The target is an outer membrane lipoprotein-sorting protein from Myxococcia.

Target sequence: MRARIVLWVCLVATGAGAAGAEVALEPAPEGVDARAIAARVEDIFRGRTSFMEATMTITSPRLPEPRRVSFRSWDDRPEKRSFIRILAPPKDKGMGFLKLHPNLWNYIPRVERTLRVPPSMMLQSWMGSDFTNDDLVRESSQLDDYDHSLLGVDPDQAGRRAYVLEYRPHEDAPVIWGRILSWVDSESYAPLRQDFFDEAGERLREQHFADIRDVQGRPFPHSWSMTPLDKEGHETAIEIHAVRFDEDFDDAIFTKRNLTRAQVRGLGK

Starting nanobody, numbered sequentially along the chain: QVQLVESGGGLVQPGRSLRLSCAASGYNISYKYSAWYRQAPGKQRELVASISSIGTTNYADSVKGRFTISRDNGKNTVYLQMNSLKPEDTAVYYCNVNFGTYWGQGTQVTVSS

Predicted complex (target, then binder):
Amino acid sequence: MRARIVLWVCLVATGAGAAGAEVALEPAPEGVDARAIAARVEDIFRGRTSFMEATMTITSPRLPEPRRVSFRSWDDRPEKRSFIRILAPPKDKGMGFLKLHPNLWNYIPRVERTLRVPPSMMLQSWMGSDFTNDDLVRESSQLDDYDHSLLGVDPDQAGRRAYVLEYRPHEDAPVIWGRILSWVDSESYAPLRQDFFDEAGERLREQHFADIRDVQGRPFPHSWSMTPLDKEGHETAIEIHAVRFDEDFDDAIFTKRNLTRAQVRGLGK
Amino acid sequence: QVQLVESGGGLVQPGRSLRLSCAASGYNISYKYSAWYRQAPGKQRELVASISSIGTTNYADSVKGRFTISRDNGKNTVYLQMNSLKPEDTAVYYCNVNFGTYWGQGTQVTVSS
């Protein structure tokens, strides 16, 4: 009789009414280092530096058609700096976001104003999307601001066998999540999914990753989605058109002078 | 309640074509990641084709040039056109919407001489 074996974790993977979502998992294999996996995931998303060109599609029940925002992003992880330039639609073209840790500025070309984004607003919506400012400019680090443990194995996350990691923030970490669950392909270490929980254990959003292709030795997801679980019909998707890792950037990119350049027509390069 | 209903499977001879449909209800699939997976007996489920939120398609090497994924936002439906079918294409085909969040029940495709 095998009914007494605790190989099947009797966890319920639901977002409804529970203090936190739980997933039915197989036991983790011995010798799997959760922090090493989290470090690999952060490297897959960021490298030492990264450049991306992407389109964000924002869907909600209140929009008759999805809203689309195209942008370029430069991220410099060691120097803790990031720059984003909006390319489309025309009404937002030339808008910029400059992070020089711990500060974030937003340039609005229509009125030629630079606004400092207060630290309390780092967790607010970016461009009216389901992503936060922190999500886009990478102010927090899922590697450095959290402790990591391995909960087990999901045998079939969208057709992939995945490690399920738990990230818990350090006691004084300046983050909003009480817990993150992270699904990582057990063979390739491709990031597949993350569930985000508040400090009370409520699951507030899901992030999913797909269209995983090799970029410079990284299994990089070219399609991302963010679904808030408390806003029916809301979703934001990001499609990555181009990505390059580990280039040395001109320091001039990460300056207020570059942020406020008014000539958006010349920025298409 | 989100439901995905696959149709269009069946038994066909090699070299023939089938068109699979995945009709969604209770969820608007417009501008959502969608995919077709397949699983043959004793095999892992594998990605066959995907279409991104902006319409970018991707295909497994084994089906490139023969299969085409498409999405009709007006009909809330995802399609898989399968041409030049081979016995190796025999599997249960599953529709997937929103990055593995929603799955259909599957439709059998059997390619047999």
């Amino acid at each position: 009789m095998r009914a007494r074996i605790v190989l099947w974790v009797c966890l319920v993977a639901t977002g409804a009414g529970a203090a936190g979502a739980e997933v039915a998992l197989e036991p983790a294999p011995e010798g799997v280092d959760a922090r090493a996996i989290a470090a690999r995931v952060e490297d897959i998303f960021r490298g030492r530096t990264s450049f991306m060109e992407a389109t964000m599609t924002i869907t909600s029940p209140r929009l008759p058609e999805p809203r689309r925002v195209s942008f370029r992003s430069w991220d410099d992880r060691p120097e803790k700096r990031s720059f984003i330039r909006i390319l489309a639609p025309p009404k937002d073209k030339g808008m910029g976001f400059l992070k020089l840790h711990p500060n974030l500025w937003n340039y609005i070309p229509r009125v030629e104003r630079t606004l400092r984004v207060p630290p309390s607003m780092m967790l607010q919506s970016w461009m009216g999307s389901d992503f936060t400012n922190d999500d886009l400019v990478r102010e927090s680090s899922q590697l450095d601001d959290y402790d990591h443990s391995l909960l087990g194995v999901d045998p079939d996350q969208a057709g992939r066998r995945a490690y399920v990691l738990e990230y818990r923030p350090h006691e004084d970490a300046p983050v909003i999540w009480g817990r993150i669950l992270s699904w990582v392909d057990s063979e390739s270490y491709a990031p597949l999914r993350q569930d985000f929980f508040d400090e009370a254990g409520e699951r507030l959003r899901e992030q999913h990753f797909a269209d995983i292709r090799d970029v410079q030795g990284r299994p990089f997801p070219h399609s991302w989605s963010m679904t808030p679980l408390d806003k029916e019909g809301h979703e934001t998707a990001i499609e990555i058109h181009a990505v390059r890792f580990d280039e040395d950037f001109d320091d001039a990119i990460f300056t207020k002078r570059n942020l406020t350049r008014a000539q958006v027509r010349g920025l298409g390069k | 309640q989100v439901q995905l209903v696959e149709s269009g499977g069946g038994l066909v001879q090699p070299g023939r074509s089938l068109r699979l449909s995945c009709a969604a209800s209770g969820y608007n699939i417009s501008y959502k990641y969608s995919a077709w997976y397949r699983q043959a007996p004793g095999k892992q489920r594998e990605l066959v084709a995907s279409i991104s939120s902006i319409g970018t398609t991707n295909y497994a090497d084994s089906v490139k040039g023969r299969f085409t994924i498409s999405r009709d936002n007006g009909k809330n439906t995802v399609y898989l056109q399968m041409n030049s079918l081979k016995p190796e294409d025999t599997a249960v085909y599953y529709c997937n919407v929103n990055f593995g969040t929603y799955w259909g029940q599957g439709t059998q495709v059997t390619v047999s001489s």

All structures and binding effects described here are computed predictions, not experimental findings.

## Candidate 1: S52N and F99A

The binder's Ser52, in CDR2, only grazes target Ser223 and Glu239. Its Phe99, in CDR3, lies against the target's strand residues His208 to Ala210 and Ser223 to Ser225. Under these two mutations, the predicted interaction is strongly favoured, and the candidate becomes the working design.

Asn52 and its neighbour Ser53 now hydrogen-bond to target Glu239, while Ala99 keeps a backbone hydrogen bond to target His208. The new polar contacts may outweigh the lost ring packing, but neither mutation can be credited separately.

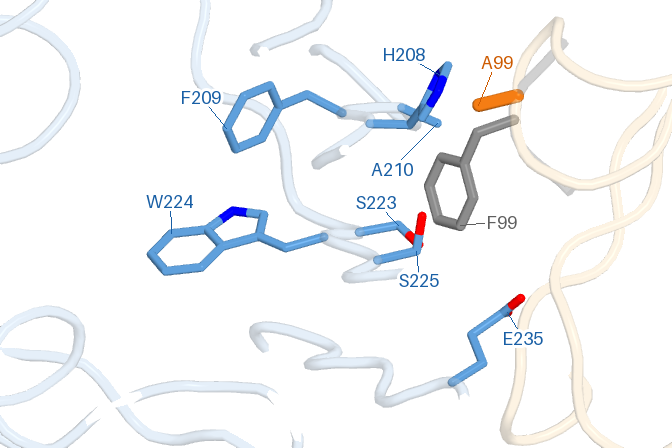
F99A near target His208, Ala210 and Trp224, with the old side chain gray, the new one orange and target residues blue. The close-ups each come from a single predicted structure, whose polar contacts are dashed; a bond that most other predictions lack is treated as absent in the text.

## Candidate 2: Y33F

The binder's Tyr33, in CDR1, rests on target Ala210. Introduce Y33F and the prediction is a decline in binding, so the working design stands.

Phe33 touches target Ala210, Asp211 and Ser223, and binder Lys32 regains a salt bridge to target Glu235. These gains do not explain the decline. The hydroxyl may simply suit this partly polar surface.

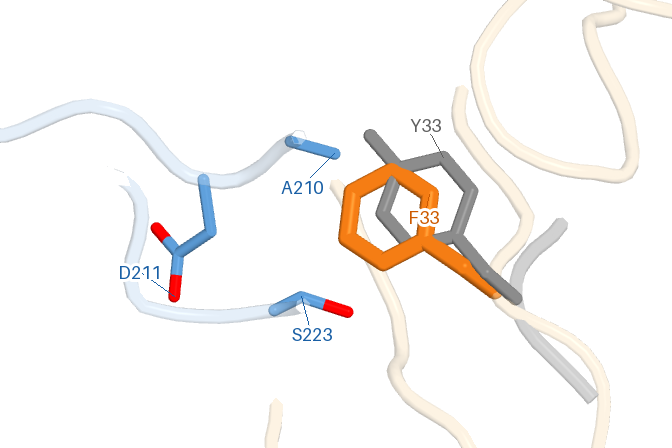
Y33F beside target Ala210, Asp211 and Ser223.

## Candidate 3: S34M, S53V and N98F

On the binder, Ser34 has no lasting target contact, Ser53 hydrogen-bonds to target Arg68 and Glu239, and Asn98 to target Ser225. Should the binder carry all three mutations, its predicted affinity rises, and they enter the working design.

The pose shifts. Met34 makes no steady contact, Val53 leans on target Glu239, and Phe98 covers target Ser223 to Ser225, Glu235 and Ala237. Burying this strand surface under a ring plausibly helps, though the gain belongs to the set.

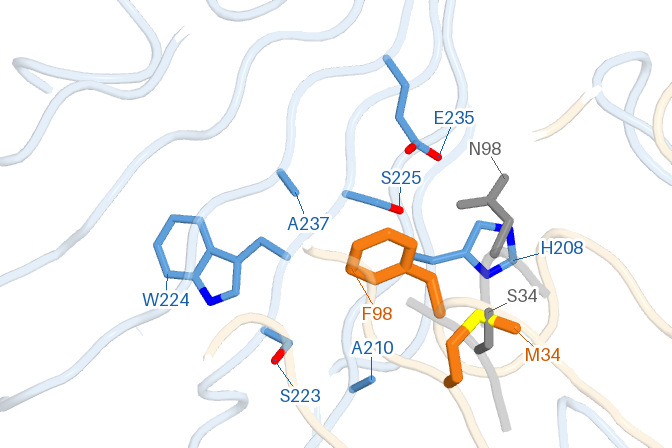
N98F and S34M with target Ser223, Trp224, Ser225 and Glu235.

## Candidate 4: Y33L, V53T and A99I

The binder's Tyr33 now touches target Ala210, Asp211 and Ser223, and Val53 meets target Glu239. Binder Ala99 contacts target Ala210 and, through its backbone, Gln157. This variant may well bind far less tightly than the working design, according to the prediction, and is dropped.

No reliable pose emerges. Losing the ring at 33 or crowding position 99 could each be responsible.

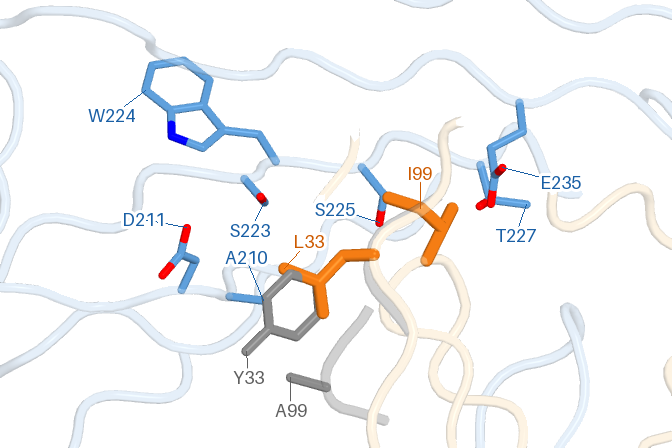
A99I and Y33L laid onto the earlier design's pose, near target Ala210, Ser223 and Ser225.

## Candidate 5: Y27F, F98Y and Y102F

The binder's Tyr27, in CDR1, lies against and hydrogen-bonds to target Glu235. Phe98 covers the patch around target Trp224, and binder Tyr102 has no steady partner. These mutations, compared with the working design, are predicted to reduce affinity sharply and are not kept.

The complex cannot be placed with confidence. Phe27 lacks the hydroxyl that could bond to the glutamate, but the other two changes may matter as much.

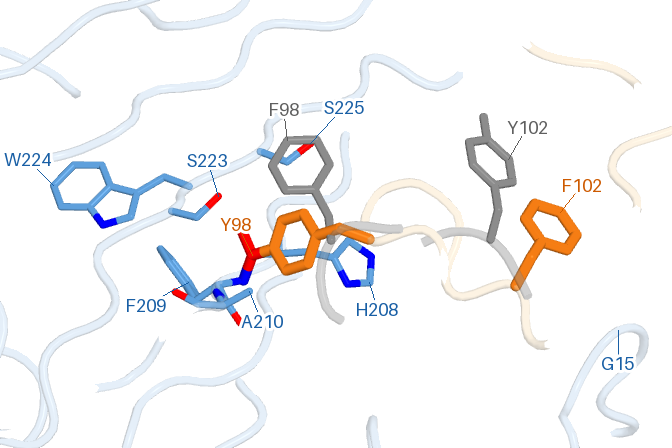
F98Y and Y102F with target His208, Phe209 and Trp224.

## Candidate 6: Y102I

This mutation changes only the binder's Tyr102, in CDR3, which has no lasting target contact. Under Y102I, the modelled interaction is strongly disfavoured, and the tyrosine stays.

Ile102 has no steady partner either, yet the pose shifts. Direct contacts do not explain the loss, so the tyrosine may instead support the loop's shape.

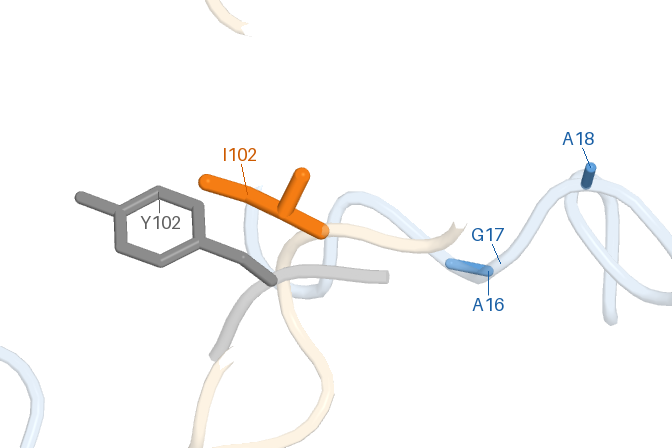
Y102I with target Ala16, Gly17 and Ala18.

## Candidate 7: A99P and T101Y

The binder's Ala99 touches target Ala210 and makes a backbone hydrogen bond to Gln157, while binder Thr101 brushes target His208, Ser225 and Thr227. Introduce both mutations and predicted binding falls steeply, leaving the working design unchanged.

There is no dependable pose to inspect. Proline restricts the backbone and removes its amide hydrogen, and tyrosine adds bulk, so either could disturb CDR3.

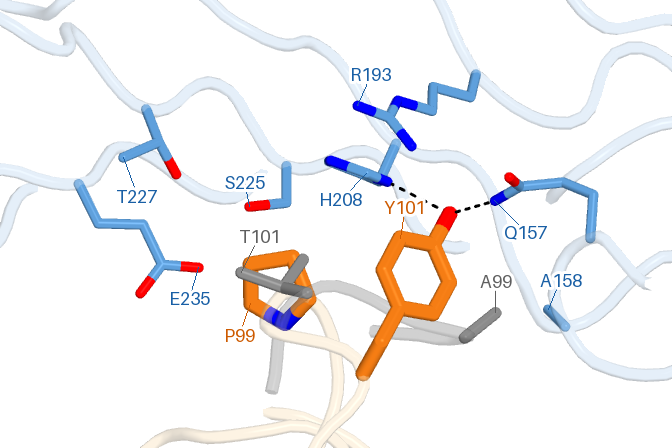
T101Y and A99P near target Gln157, His208, Ser225 and Thr227.

## Candidate 8: Y27E

Here an acid replaces the binder's Tyr27, the hydrogen-bond partner of target Glu235. Should the binder carry Y27E, its computed affinity drops markedly, so the mutation is set aside.

Glu27 holds no steady contact and the binder shifts. Losing the ring and its hydrogen bond is a likely cause, perhaps compounded by repulsion between the two glutamates.

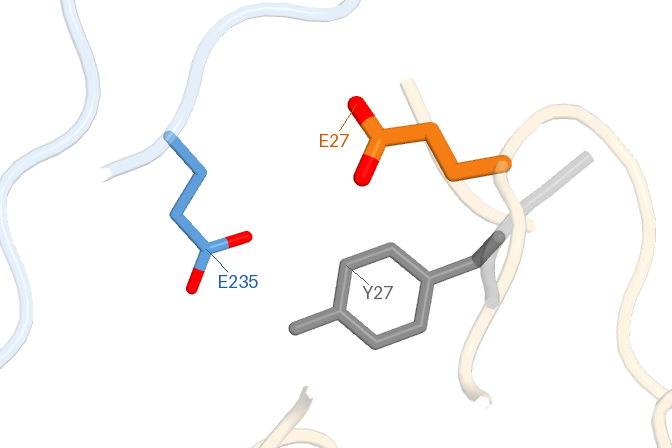
Y27E beside target Glu235.

## Candidate 9: Y27R and Y102W

The binder's Tyr27, which contacts target Glu235, becomes basic, and its non-contacting Tyr102 gains a larger ring. In the model, this variant may well bind much more weakly than the working design, which is retained.

The pose moves, Arg27 only skims target Glu232 and Gly233, and Trp102 finds no steady partner. Opposite charge does not appear to restore the Glu235 contact, though either mutation could drive the loss.

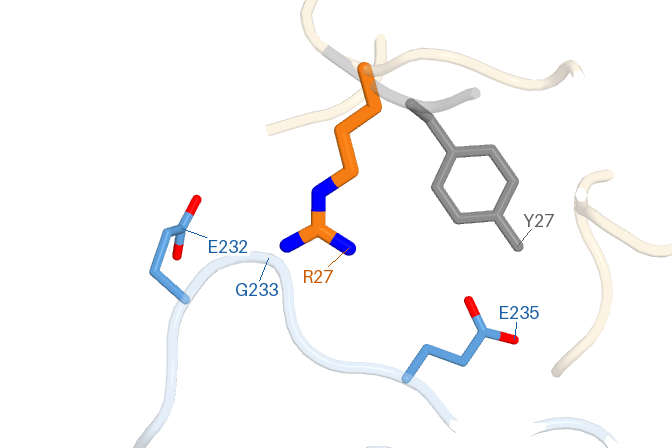
Y27R near target Glu232, Gly233 and Glu235.

## Candidate 10: Y31M, V53R and A99P

The binder's Tyr31 rests on target Thr57 and Arg68, its Val53 on target Glu239, and its Ala99 contacts target Gln157 and Ala210. Compared with the working design, the trio is predicted to weaken affinity greatly and is discarded.

The pose is too uncertain to interpret. Pro99 again accompanies a large loss, but Arg53 could also be unwelcome near target Arg68.

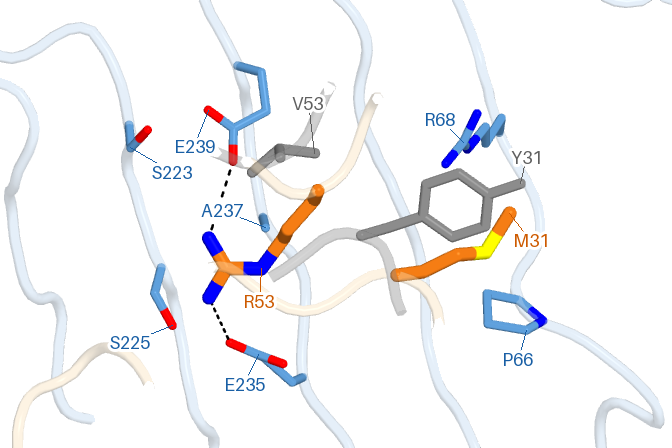
V53R and Y31M with target Pro66, Arg68 and Glu239.

## Candidate 11: Y33V and Y102M

Two binder rings are removed: Tyr33, which touches target Ala210, Asp211 and Ser223, and Tyr102, which has no stable contact. Under this pair, the predicted interaction is heavily disfavoured, and both tyrosines remain.

No trustworthy pose results. The outcome fits the earlier single mutations at both positions, without showing which matters more.

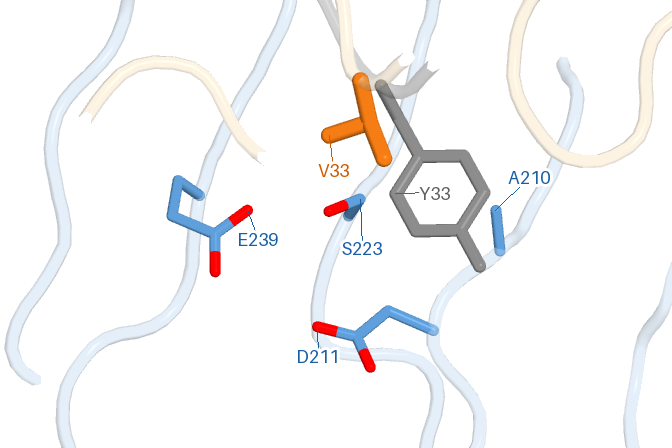
Y33V laid onto the earlier design's pose, beside target Ala210, Asp211 and Ser223.

## Candidate 12: Y31P and T101Q

The binder's Tyr31 lies on target Thr57 and Arg68, and its Thr101 lightly touches target His208, Ser225 and Thr227. Introduce these mutations and predicted binding improves, making this the working design.

In a shifted pose, Pro31 meets target Pro66 and Gln101 rests on target His208. Binder Lys32 settles against target Thr59 and Glu235, and the backbone of binder Val53 hydrogen-bonds to target Arg68. A stiffer CDR1 or the longer reach at 101 might account for the gain.

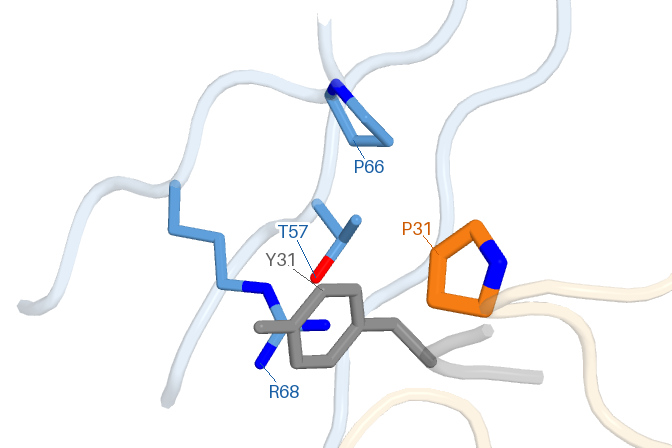
Y31P near target Thr57, Pro66 and Arg68.

## Candidate 13: I54L

The binder's Ile54, in CDR2, contacts only target Glu239. Should the binder carry I54L, its affinity is expected to rise, and the mutation joins the working design.

Leu54 keeps that contact and adds target Thr55 and Arg68. Leucine branches farther from the backbone, which probably helps it reach the nonpolar portions of these side chains.

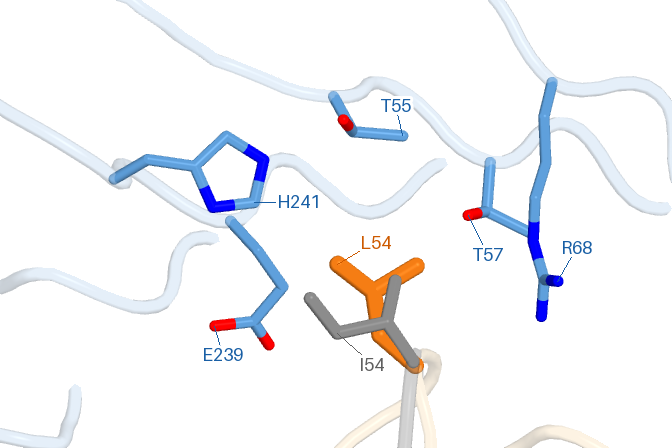
I54L among target Thr55, Arg68 and Glu239.

## Candidate 14: P31W and V53S

The binder's Pro31 sits on target Pro66. Its Val53 touches target Ala237 and Glu239, with a backbone hydrogen bond to Arg68. By prediction, this variant may well bind less tightly than the working design, and it is not adopted.

The binder shifts, leaving Trp31 on target Arg68 and Ser53 on target Glu239 alone. Binder Lys32 loses its packing, and Leu54 leaves target Thr55. The pair seems to loosen the fit of CDR1 and CDR2.

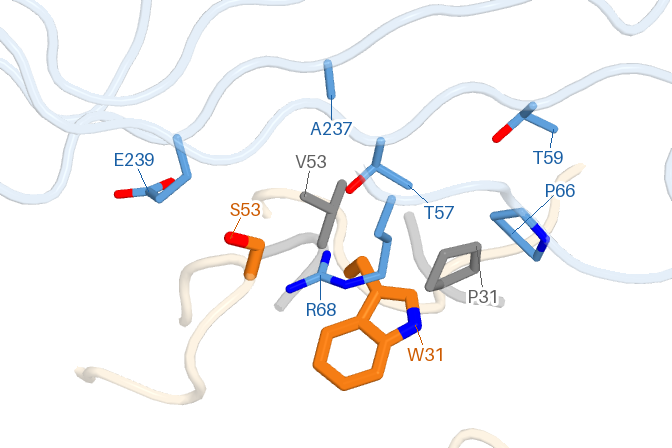
V53S and P31W with target Pro66, Arg68, Ala237 and Glu239.

## Candidate 15: F98W

The binder's Phe98 now spans target His208 to Ala210 and Ser223 to Ser225. F98W, compared with the working design, is predicted to reduce affinity substantially, so phenylalanine stays.

Trp98 gains a hydrogen bond to the backbone of target Phe209 but loses target Ser223 and Trp224. The larger ring probably fits this patch less well.

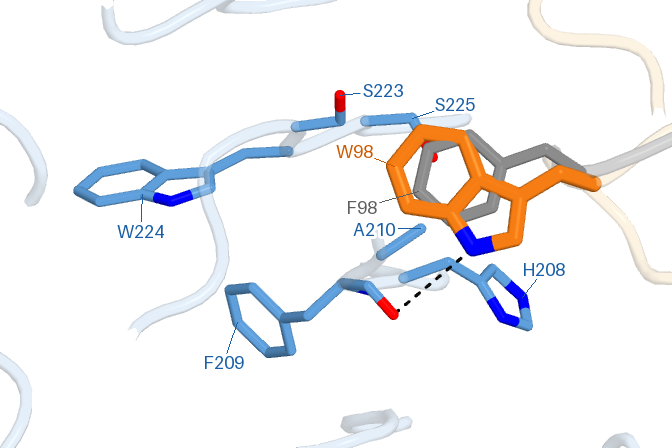
F98W against target His208 to Ala210 and Ser223 to Ser225.

## The final design and the target's preferences

Candidate 13 is the best overall, with a confidently modelled interface and predicted binding far better than at the start. It carries Y31P, S34M, S52N, S53V, I54L, N98F, F99A and T101Q.

Final sequence: QVQLVESGGGLVQPGRSLRLSCAASGYNISPKYMAWYRQAPGKQRELVASINVLGTTNYADSVKGRFTISRDNGKNTVYLQMNSLKPEDTAVYYCNVFAGQYWGQGTQVTVSS

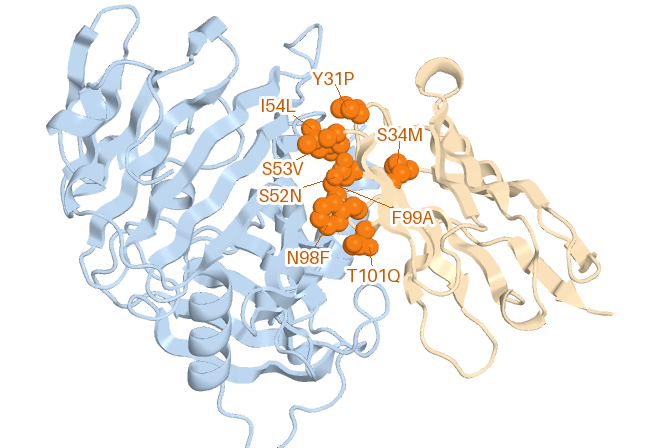
The final complex, with the target pale blue, the binder pale orange and side chains that differ from the start as orange spheres.

The predictions favour a binder that covers the target's strands around His208 and Trp224 with phenylalanine at 98, flanked by tyrosine at 33. Target Glu235 is best met by binder Tyr27's hydrogen bond and Lys32's salt bridge. Around target Glu239, they favour the polar Asn52 beside the nonpolar Val53 and Leu54. Binder Pro31 on target Pro66, a small Ala99 and Gln101 on target His208 also fit, although of the adopted mutations only I54L is tested alone. In the binder's framework, Tyr37 and Trp103 rest on target Ala158, and Arg45 pairs with target Asp156; none of the three is varied.

The clearest changes to avoid are an acid at binder position 27, tryptophan at 98, and removing the hydroxyl at 33. Tyr102 is worth keeping despite its lack of steady contact. Proline or isoleucine at 99 and arginine at 27 look unpromising, though they appear only alongside other mutations.